Mutating a nanobody against a bacterial DUF1653 domain-containing protein

Target, a bacterial DUF1653 domain-containing protein: MREVKPNTTWRHFKGATAHVITVAKHSETGEELVIYECTNSENTNHKNGIYARPLDMFLSEVDHDKYPDVKQKYRFELQEIKSVVKK

Starting nanobody, numbered sequentially along the chain: QVQLQESGGGLVQAGGSLRLSCAGSGRTSIINKRAWFRQAPGKEREFVSSIGVYSGSTVYRDSVKGRFTIARDNAANAVYLQMNSLKPEDTAVYYCAAFNYEDGSEYWGQGTQVTVSS

Co-folded model of the target and the binder:
Amino acid sequence: MREVKPNTTWRHFKGATAHVITVAKHSETGEELVIYECTNSENTNHKNGIYARPLDMFLSEVDHDKYPDVKQKYRFELQEIKSVVKK
Amino acid sequence: QVQLQESGGGLVQAGGSLRLSCAGSGRTSIINKRAWFRQAPGKEREFVSSIGVYSGSTVYRDSVKGRFTIARDNAANAVYLQMNSLKPEDTAVYYCAAFNYEDGSEYWGQGTQVTVSS
Repeated sequence: MREVKPNTTWRHFKGATAHVITVAKHSETGEELVIYECTNSENTNHKNGIYARPLDMFLSEVDHDKYPDVKQKYRFELQEIKSVVKK
Repeated sequence: QVQLQESGGGLVQAGGSLRLSCAGSGRTSIINKRAWFRQAPGKEREFVSSIGVYSGSTVYRDSVKGRFTIARDNAANAVYLQMNSLKPEDTAVYYCAAFNYEDGSEYWGQGTQVTVSS
């Protein structure tokens, strides 16, 4: 089970970048929502900005029947960022 | 595209336990959330519990917290509801449900009767 942590960067299967701000709880339903800033969204139907997406949608697999040419297994995949320790 | 089948209902005395099962089949990879609802005669269907397929996050109706536990077995494509400390007011037909968040599809089982006698 993949964990969604604040201040991590994820690639959407259509090429957009999601920078996770936090995981919040929907006040009426109790459902967890990923709050993220989306950039590089030109190949999606969304403009850059801040979005909320259900955690179970954020973590879900790509529907490969709908997107048969997509090789990415999950809708969002964590980008490994090799950064030096800041002094 | 998704078929659900409940089992495990029955008659039990107050204070007893039952474990409901929900077997899923079909294109279950498109399902984001599994849930249990219940409906008593003459009442509206009400939410009981849910579990996120990918997150494992659970939600419970307040009146069942501490007594009911929802669990999943993704390999078996099954969801369970362990019901402890049962009360007569838990008597209902219990339905399992599955939700696809992308297109809004809902899939429902046929229901299983739970009867709690005093």

The structures and outcomes here are all computed, so they are plausible predictions that no measurement has checked.

In the starting nanobody, Asn32 of CDR1 hydrogen-bonds to the backbone of target Asp56. Tyr54 of CDR2 bonds to Asp56 through its own backbone and rests against target Leu59, Ser60 and Glu61. What do the mutations Asn32Arg and Tyr54Met do together?

Prediction: The mutant is much less likely to bind, by the model, and has no reliable placement on the target. Losing a compact amide, a broad ring or both may be responsible. The starting design remains the running best.

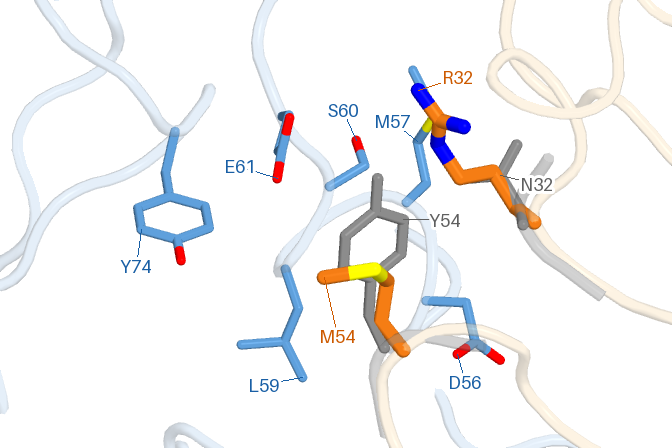
Asn32Arg and Tyr54Met near target Asp56, Leu59, Ser60 and Glu61, with old side chains gray, new ones orange and target residues blue. Each close-up shows one of several predicted models, with close polar atoms joined by dashes; the description keeps to bonds found in a majority of the models.

The nanobody's Arg34, in CDR1, has no lasting target contact. Its Glu102, in CDR3, forms salt bridges with target Lys66 and Arg75, touches Met57 and lies near the like-charged Asp63. How does Arg34Met with Glu102Arg fare?

Prediction: The modelled interaction gets weaker, and the arrangement of the complex becomes uncertain. Reversing the charge probably turns attraction to Lys66 and Arg75 into repulsion, though Arg34Met may contribute.

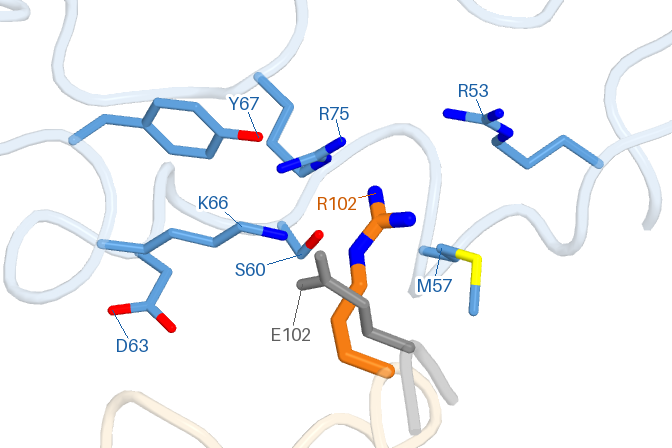
Glu102Arg near target Met57, Asp63, Lys66 and Arg75.

Gly56, in the nanobody's CDR2, only grazes target Met1 and Asp56. Tyr101, in CDR3, hydrogen-bonds to target Glu31 and lies against Glu31, Pro54 and Met57. What follows from Gly56Asp and Tyr101His?

Prediction: Predicted affinity decreases sharply, with no dependable binding mode. The new aspartate may be repelled by the target's Asp56, and the smaller histidine may not reach as far as tyrosine.

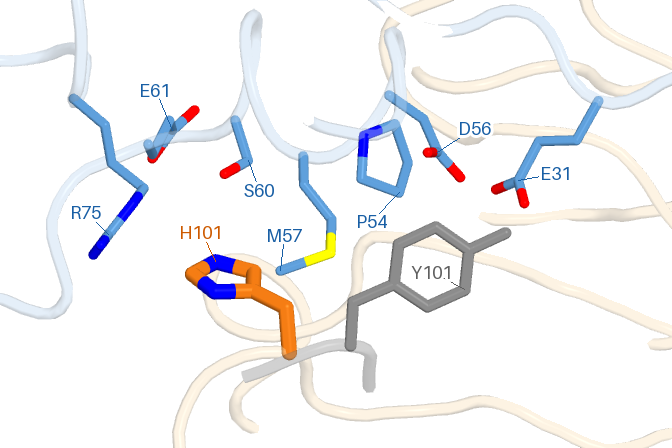
Tyr101His near target Glu31, Pro54 and Met57.

The nanobody's Lys33, in CDR1, makes a salt bridge with target Glu31. What if Lys33Leu accompanies Gly56Asp, at the glycine beside target Met1 and Asp56?

Prediction: Binding becomes far less likely, by the model, which cannot settle on a complex. Leucine cannot form the salt bridge, but the aspartate, shared with the previous mutant, is also a suspect.

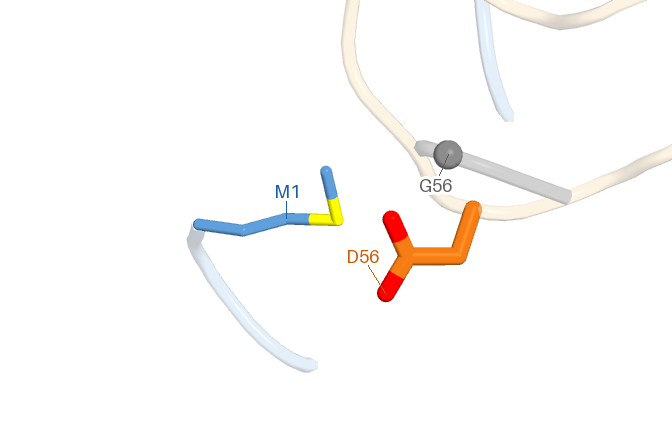
Gly56Asp beside target Met1.

Consider Tyr54Trp, at the ring lying on target Leu59, Ser60 and Glu61, with Glu106Val, at a CDR3 position without steady contacts. Which way does predicted affinity move?

Prediction: It increases, and this mutant becomes the running best. Trp54 keeps tyrosine's contacts and also presses against target Asp56, while Val106 has no steady partner. Elsewhere, nanobody Val59 now touches target Gly30, and Lys33 loses its salt bridge, so that bridge appears dispensable. The larger ring plausibly covers more surface, although removing a negative charge may also help against this acidic site.

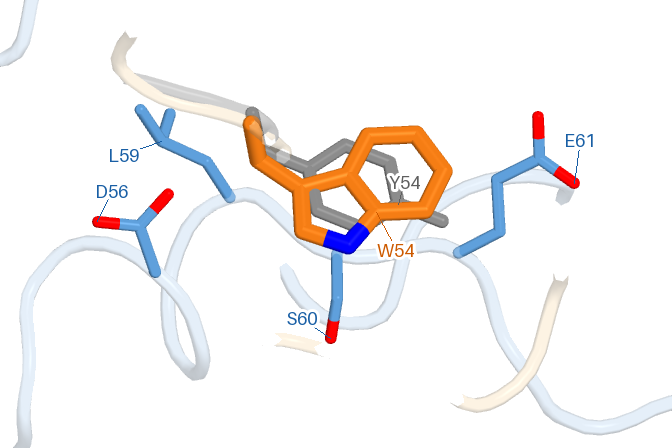
Tyr54Trp against target Asp56, Leu59, Ser60 and Glu61.

In the running best, nanobody Asn32 both hydrogen-bonds to and rests against target Asp56, while nanobody Gly56 skims Met1 and Asp56. What is the effect of Asn32Asp with Gly56Phe?

Prediction: The modelled interaction gets much weaker, and no trustworthy placement emerges. Aspartate has asparagine's shape, but lacks its hydrogen-bond donor and brings negative charge toward target Asp56. Phenylalanine may also crowd the glycine's spot.

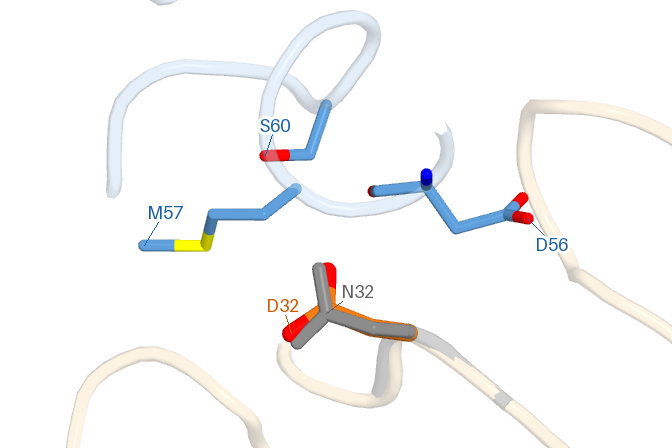
Asn32Asp, overlaid on the earlier design's pose, near target Asp56, Met57 and Ser60.

What happens when Asn32Arg, at that same partner of target Asp56, is paired with Tyr101Phe, at the ring that hydrogen-bonds to target Glu31?

Prediction: A large decrease in predicted affinity follows, leaving the nanobody's position unclear. Phenylalanine lacks the hydroxyl that presumably bonds to Glu31, and arginine may be too long for asparagine's place despite its suitable charge. Either could explain the result.

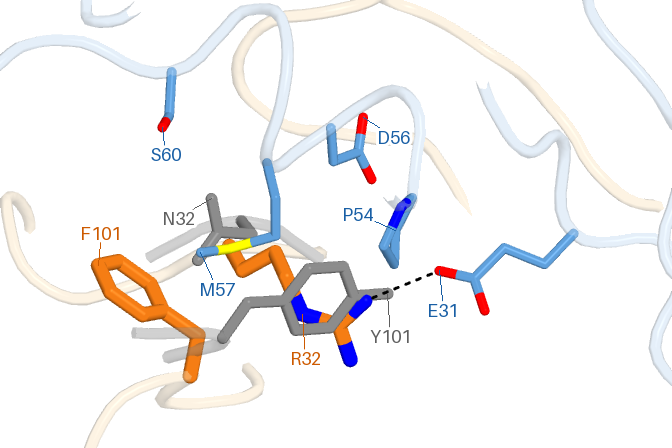
Tyr101Phe and Asn32Arg near target Glu31, Pro54, Asp56 and Met57.

Nanobody Trp54 covers target Asp56, Leu59, Ser60 and Glu61, and Gly56 lightly brushes target Met1 and Asp56. How do Trp54Lys and Gly56Trp compare with the running best?

Prediction: By the model, this mutant is far less likely to bind, and it finds no convincing fit. Lysine offers little flat surface, and a tryptophan further along the loop may add bulk where there is no room.

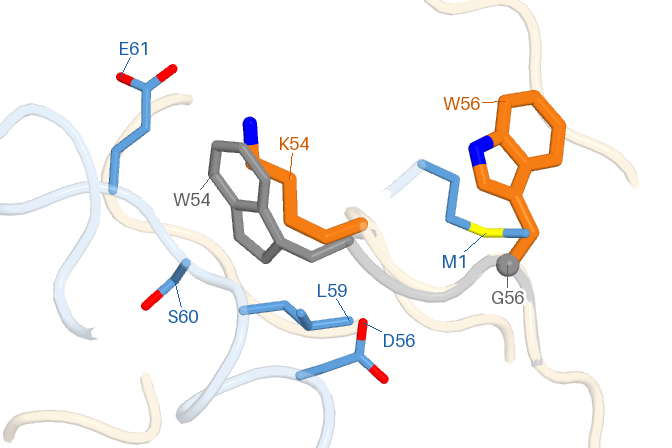
Trp54Lys and Gly56Trp, overlaid on the earlier design's pose, near target Met1, Asp56, Leu59, Ser60 and Glu61.

Ile30, in the nanobody's CDR1, makes slight contact with target Asp63, and Ser57, in CDR2, hydrogen-bonds to target Glu32. What comes of Ile30Glu with Ser57Asn?

Prediction: Predicted affinity decreases steeply, and the model is unsure where the nanobody sits. Glutamate beside Asp63 would bring like charges together; the asparagine's share cannot be separated out.

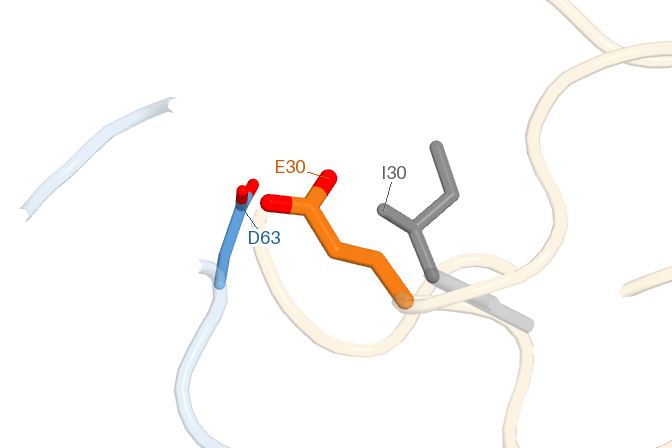
Ile30Glu, overlaid on the earlier design's pose, beside target Asp63.

Suppose Ile30Ser, next to target Asp63, is combined with Trp54Tyr, which restores the original ring over target Leu59, Ser60 and Glu61. What results?

Prediction: The modelled interaction becomes far weaker, with no well-defined complex. Tyrosine supported an interface in the starting design, so suspicion falls on Ile30Ser. Isoleucine may matter more than its light contact suggests, perhaps by supporting the loop.

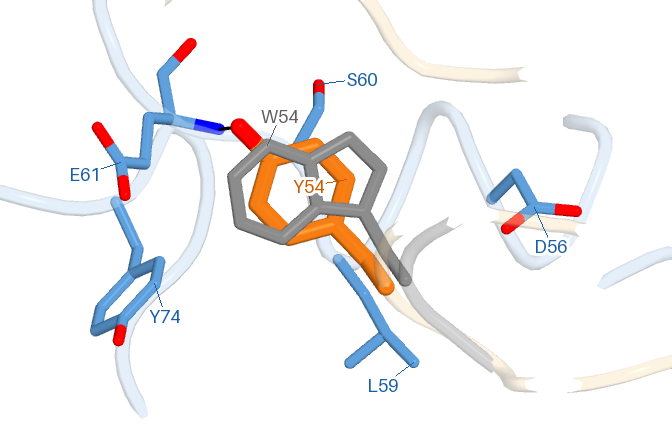
Trp54Tyr near target Asp56, Leu59, Ser60 and Glu61.

Val59, in the nanobody's CDR2, rests against target Gly30. What does Val59Ile do alone?

Prediction: The mutant is more likely to bind, by the model, and takes over as the running best. Ile59 keeps the Gly30 contact and also reaches target Glu31. The extra carbon probably lets a similarly branched, nonpolar side chain fit more closely against this strand.

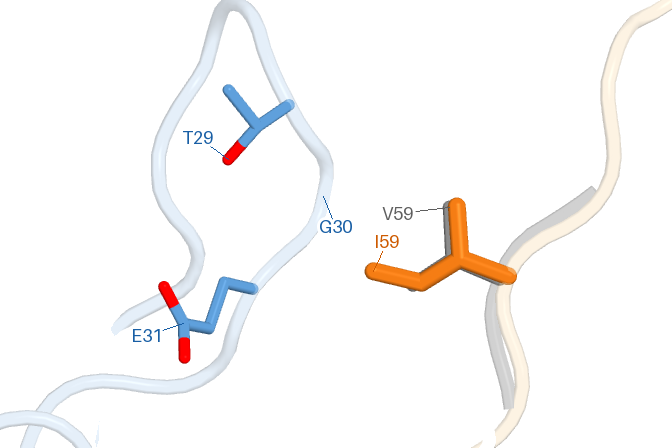
Val59Ile beside target Thr29, Gly30 and Glu31.

How does the nanobody respond to Trp54Arg, at the ring spanning target Asp56, Leu59, Ser60 and Glu61, together with Phe99Tyr, at a CDR3 residue with no consistent target contact?

Prediction: Its predicted affinity decreases greatly, and it cannot be placed with confidence. Phe99Tyr may play a part, but arginine, lysine and methionine at position 54 have all appeared in much weaker mutants. This suggests that an aromatic face matters more there than positive charge.

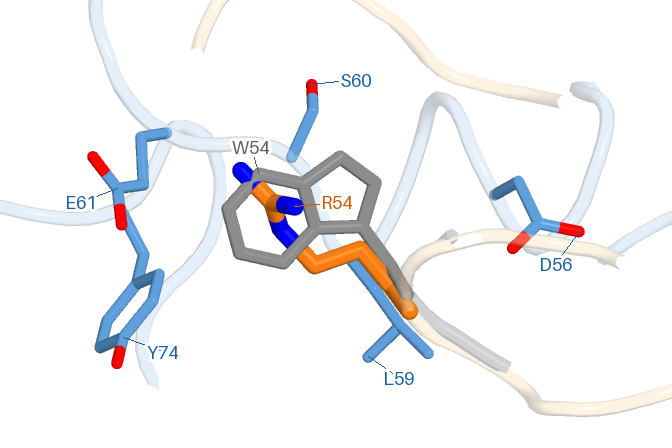
Trp54Arg near target Asp56, Leu59, Ser60 and Glu61.

The nanobody's Arg27, in CDR1, forms salt bridges with target Asp63 and Asp65 and leans on the latter. Val53, in CDR2, hydrogen-bonds through its backbone to target Asp56. What do Arg27Asn and Val53Arg bring?

Prediction: The modelled interaction gets weaker. Asn27 only just reaches Asp65, while Arg53 keeps the backbone bond and adds nothing. The lost salt bridges are a likely cause, though replacing valine may also cost something.

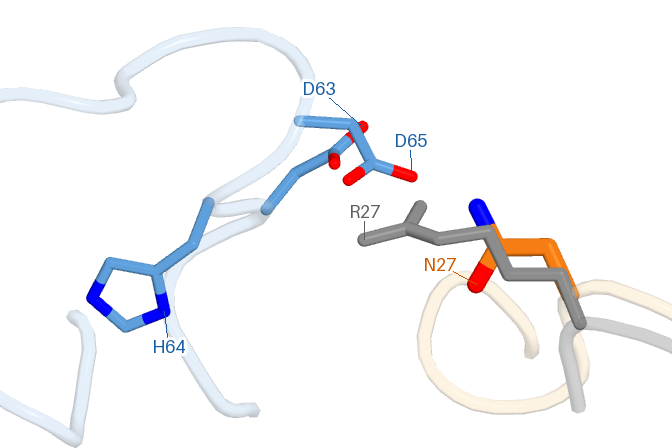
Arg27Asn near target Asp63, His64 and Asp65.

Nanobody Ser57 hydrogen-bonds to target Glu32, whereas Ser105, in CDR3, has no regular partner. What is expected of Ser57Gln with Ser105Lys?

Prediction: Predicted affinity increases, making this mutant the running best. Gln57 hydrogen-bonds to the backbone of target Gly30 and Glu32 and lies along Glu31 and Glu32; Lys105 makes no steady contact. Nanobody Glu102 gains a hydrogen bond to target Tyr67, while Ile59 loses touch with Gly30. Glutamine's reach plausibly lets its amide pair with the strand's backbone, though lysine's charge could help from a distance.

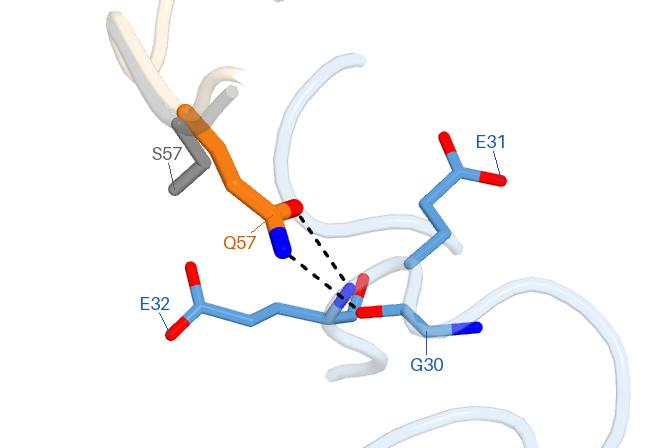
Ser57Gln against target Gly30, Glu31 and Glu32.

Ser55, in the nanobody's CDR2, touches target Leu55 and hydrogen-bonds to Asp56 through both backbone and side chain. Tyr101 meets target Glu31, Pro54 and Met57. What happens with Ser55Arg and Tyr101Leu?

Prediction: The chance of binding falls a long way, by the model, and no reliable arrangement remains. Both mutations remove a hydroxyl that engages an acidic residue, and arginine may not fit serine's space.

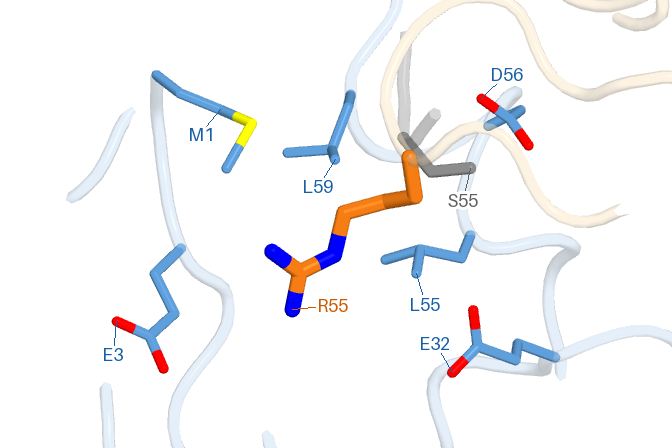
Ser55Arg near target Glu32, Leu55, Asp56 and Leu59.

Nanobody Asn32 and Ser55 both hydrogen-bond to target Asp56. What if they are changed by Asn32Phe and Ser55Leu?

Prediction: A much weaker modelled interaction results, with the nanobody's placement in doubt. Neither new side chain can hydrogen-bond, and enclosing a charged aspartate with bulky nonpolar groups is probably costly.

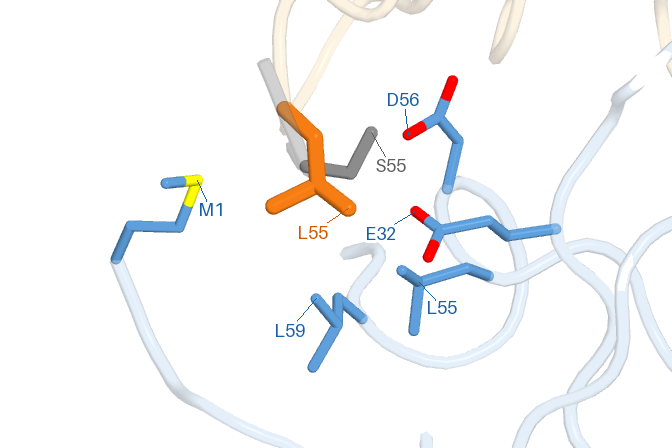
Ser55Leu near target Glu32, Leu55, Asp56 and Leu59.

How does Gly56Asp, at the glycine grazing target Met1 and Asp56, fare alongside Tyr101Leu, at the ring contacting target Glu31, Pro54 and Met57?

Prediction: Predicted affinity decreases markedly. The nanobody's new aspartate rests on target Met1, but Leu101 retains only the Pro54 contact, and nanobody Asn32 no longer nestles against target Asp56. Losing tyrosine's hydrogen bond and broad surface probably hurts, as may the added negative charge.

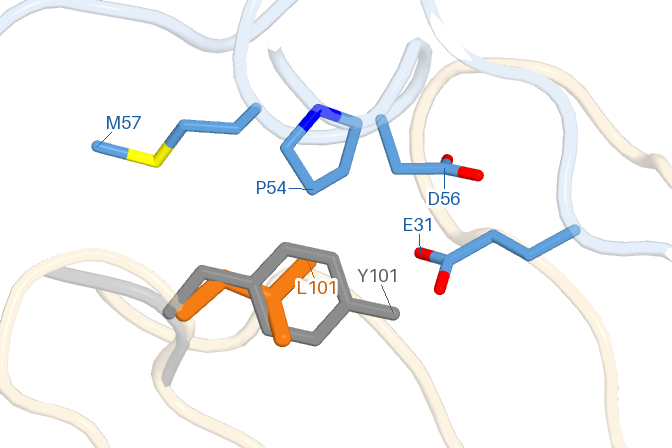
Tyr101Leu near target Glu31, Pro54, Asp56 and Met57.

Nanobody Val53 contacts target Asp56 only through a backbone hydrogen bond. What does Val53Tyr do by itself?

Prediction: The mutant is less likely to bind, by the model. Tyr53 keeps the same bond, so the contacts do not explain the loss. As arginine here also appeared in a weaker mutant, compact valine may suit the loop's shape.

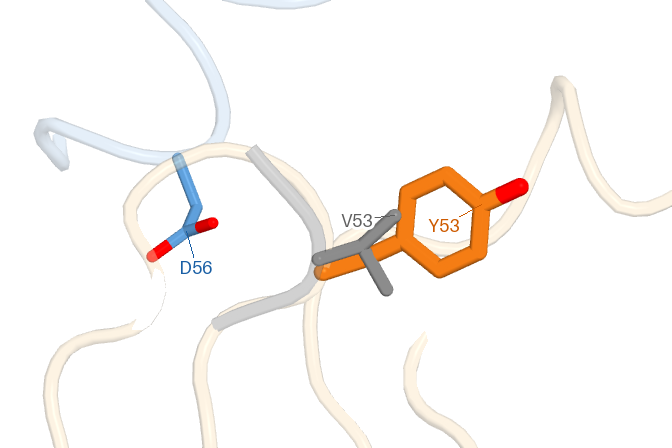
Val53Tyr near target Asp56.

In the running best, nanobody Ile30 sits against target Asp63. What is the effect of Ile30Arg alone?

Prediction: The modelled interaction gets far weaker, and the model finds no credible complex. An opposite charge near Asp63 is not enough. Since glutamate and serine here also featured in large losses, the position probably needs isoleucine's shape or nonpolar character.

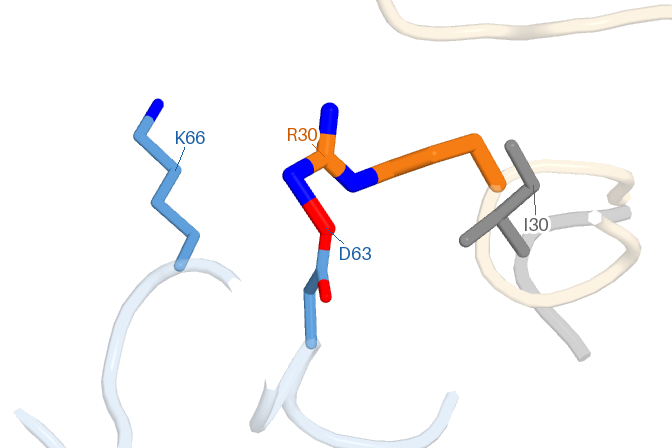
Ile30Arg near target Asp63 and Lys66.

The best design overall carries Tyr54Trp, Ser57Gln, Val59Ile, Ser105Lys and Glu106Val. By the model, it is far more likely to bind than the starting nanobody, although confidence in its interface is only moderate.

Its sequence: QVQLQESGGGLVQAGGSLRLSCAGSGRTSIINKRAWFRQAPGKEREFVSSIGVWSGQTIYRDSVKGRFTIARDNAANAVYLQMNSLKPEDTAVYYCAAFNYEDGKVYWGQGTQVTVSS

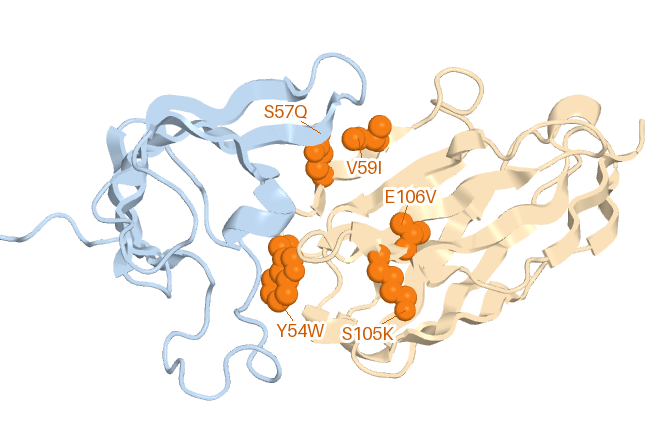
The whole final complex, with the target pale blue, the nanobody pale orange and side chains that differ from the start shown as orange spheres.

What does this target want from a binder? The predictions favor surrounding its helical Asp56 with hydrogen bonds, from the small polar side chains of nanobody Asn32 and Ser55 and the backbone of positions 53 to 55. They favor valine at nanobody position 53, glycine at 56 and a broad aromatic ring at 54, tryptophan in the best design, over target Leu59, Ser60 and Glu61.

Along the target's Gly30 to Glu32 strand, they favor glutamine's long amide at nanobody position 57 and isoleucine at 59. Nanobody Tyr101 supplies both a hydrogen bond to target Glu31 and a ring for Pro54 and Met57. Charges are best matched locally, with nanobody Arg27 facing target Asp63 and Asp65, and Glu102 facing Lys66 and Arg75.

The predictions argue against bulky or acidic replacements around target Asp56, flexible chains in place of the nanobody's interface rings, and polar or charged substitutes for its Ile30. Positive charge is no general remedy on this acidic surface. Only Val59Ile, Val53Tyr and Ile30Arg were tried alone, so the other preferences are inferred from contacts and paired mutations.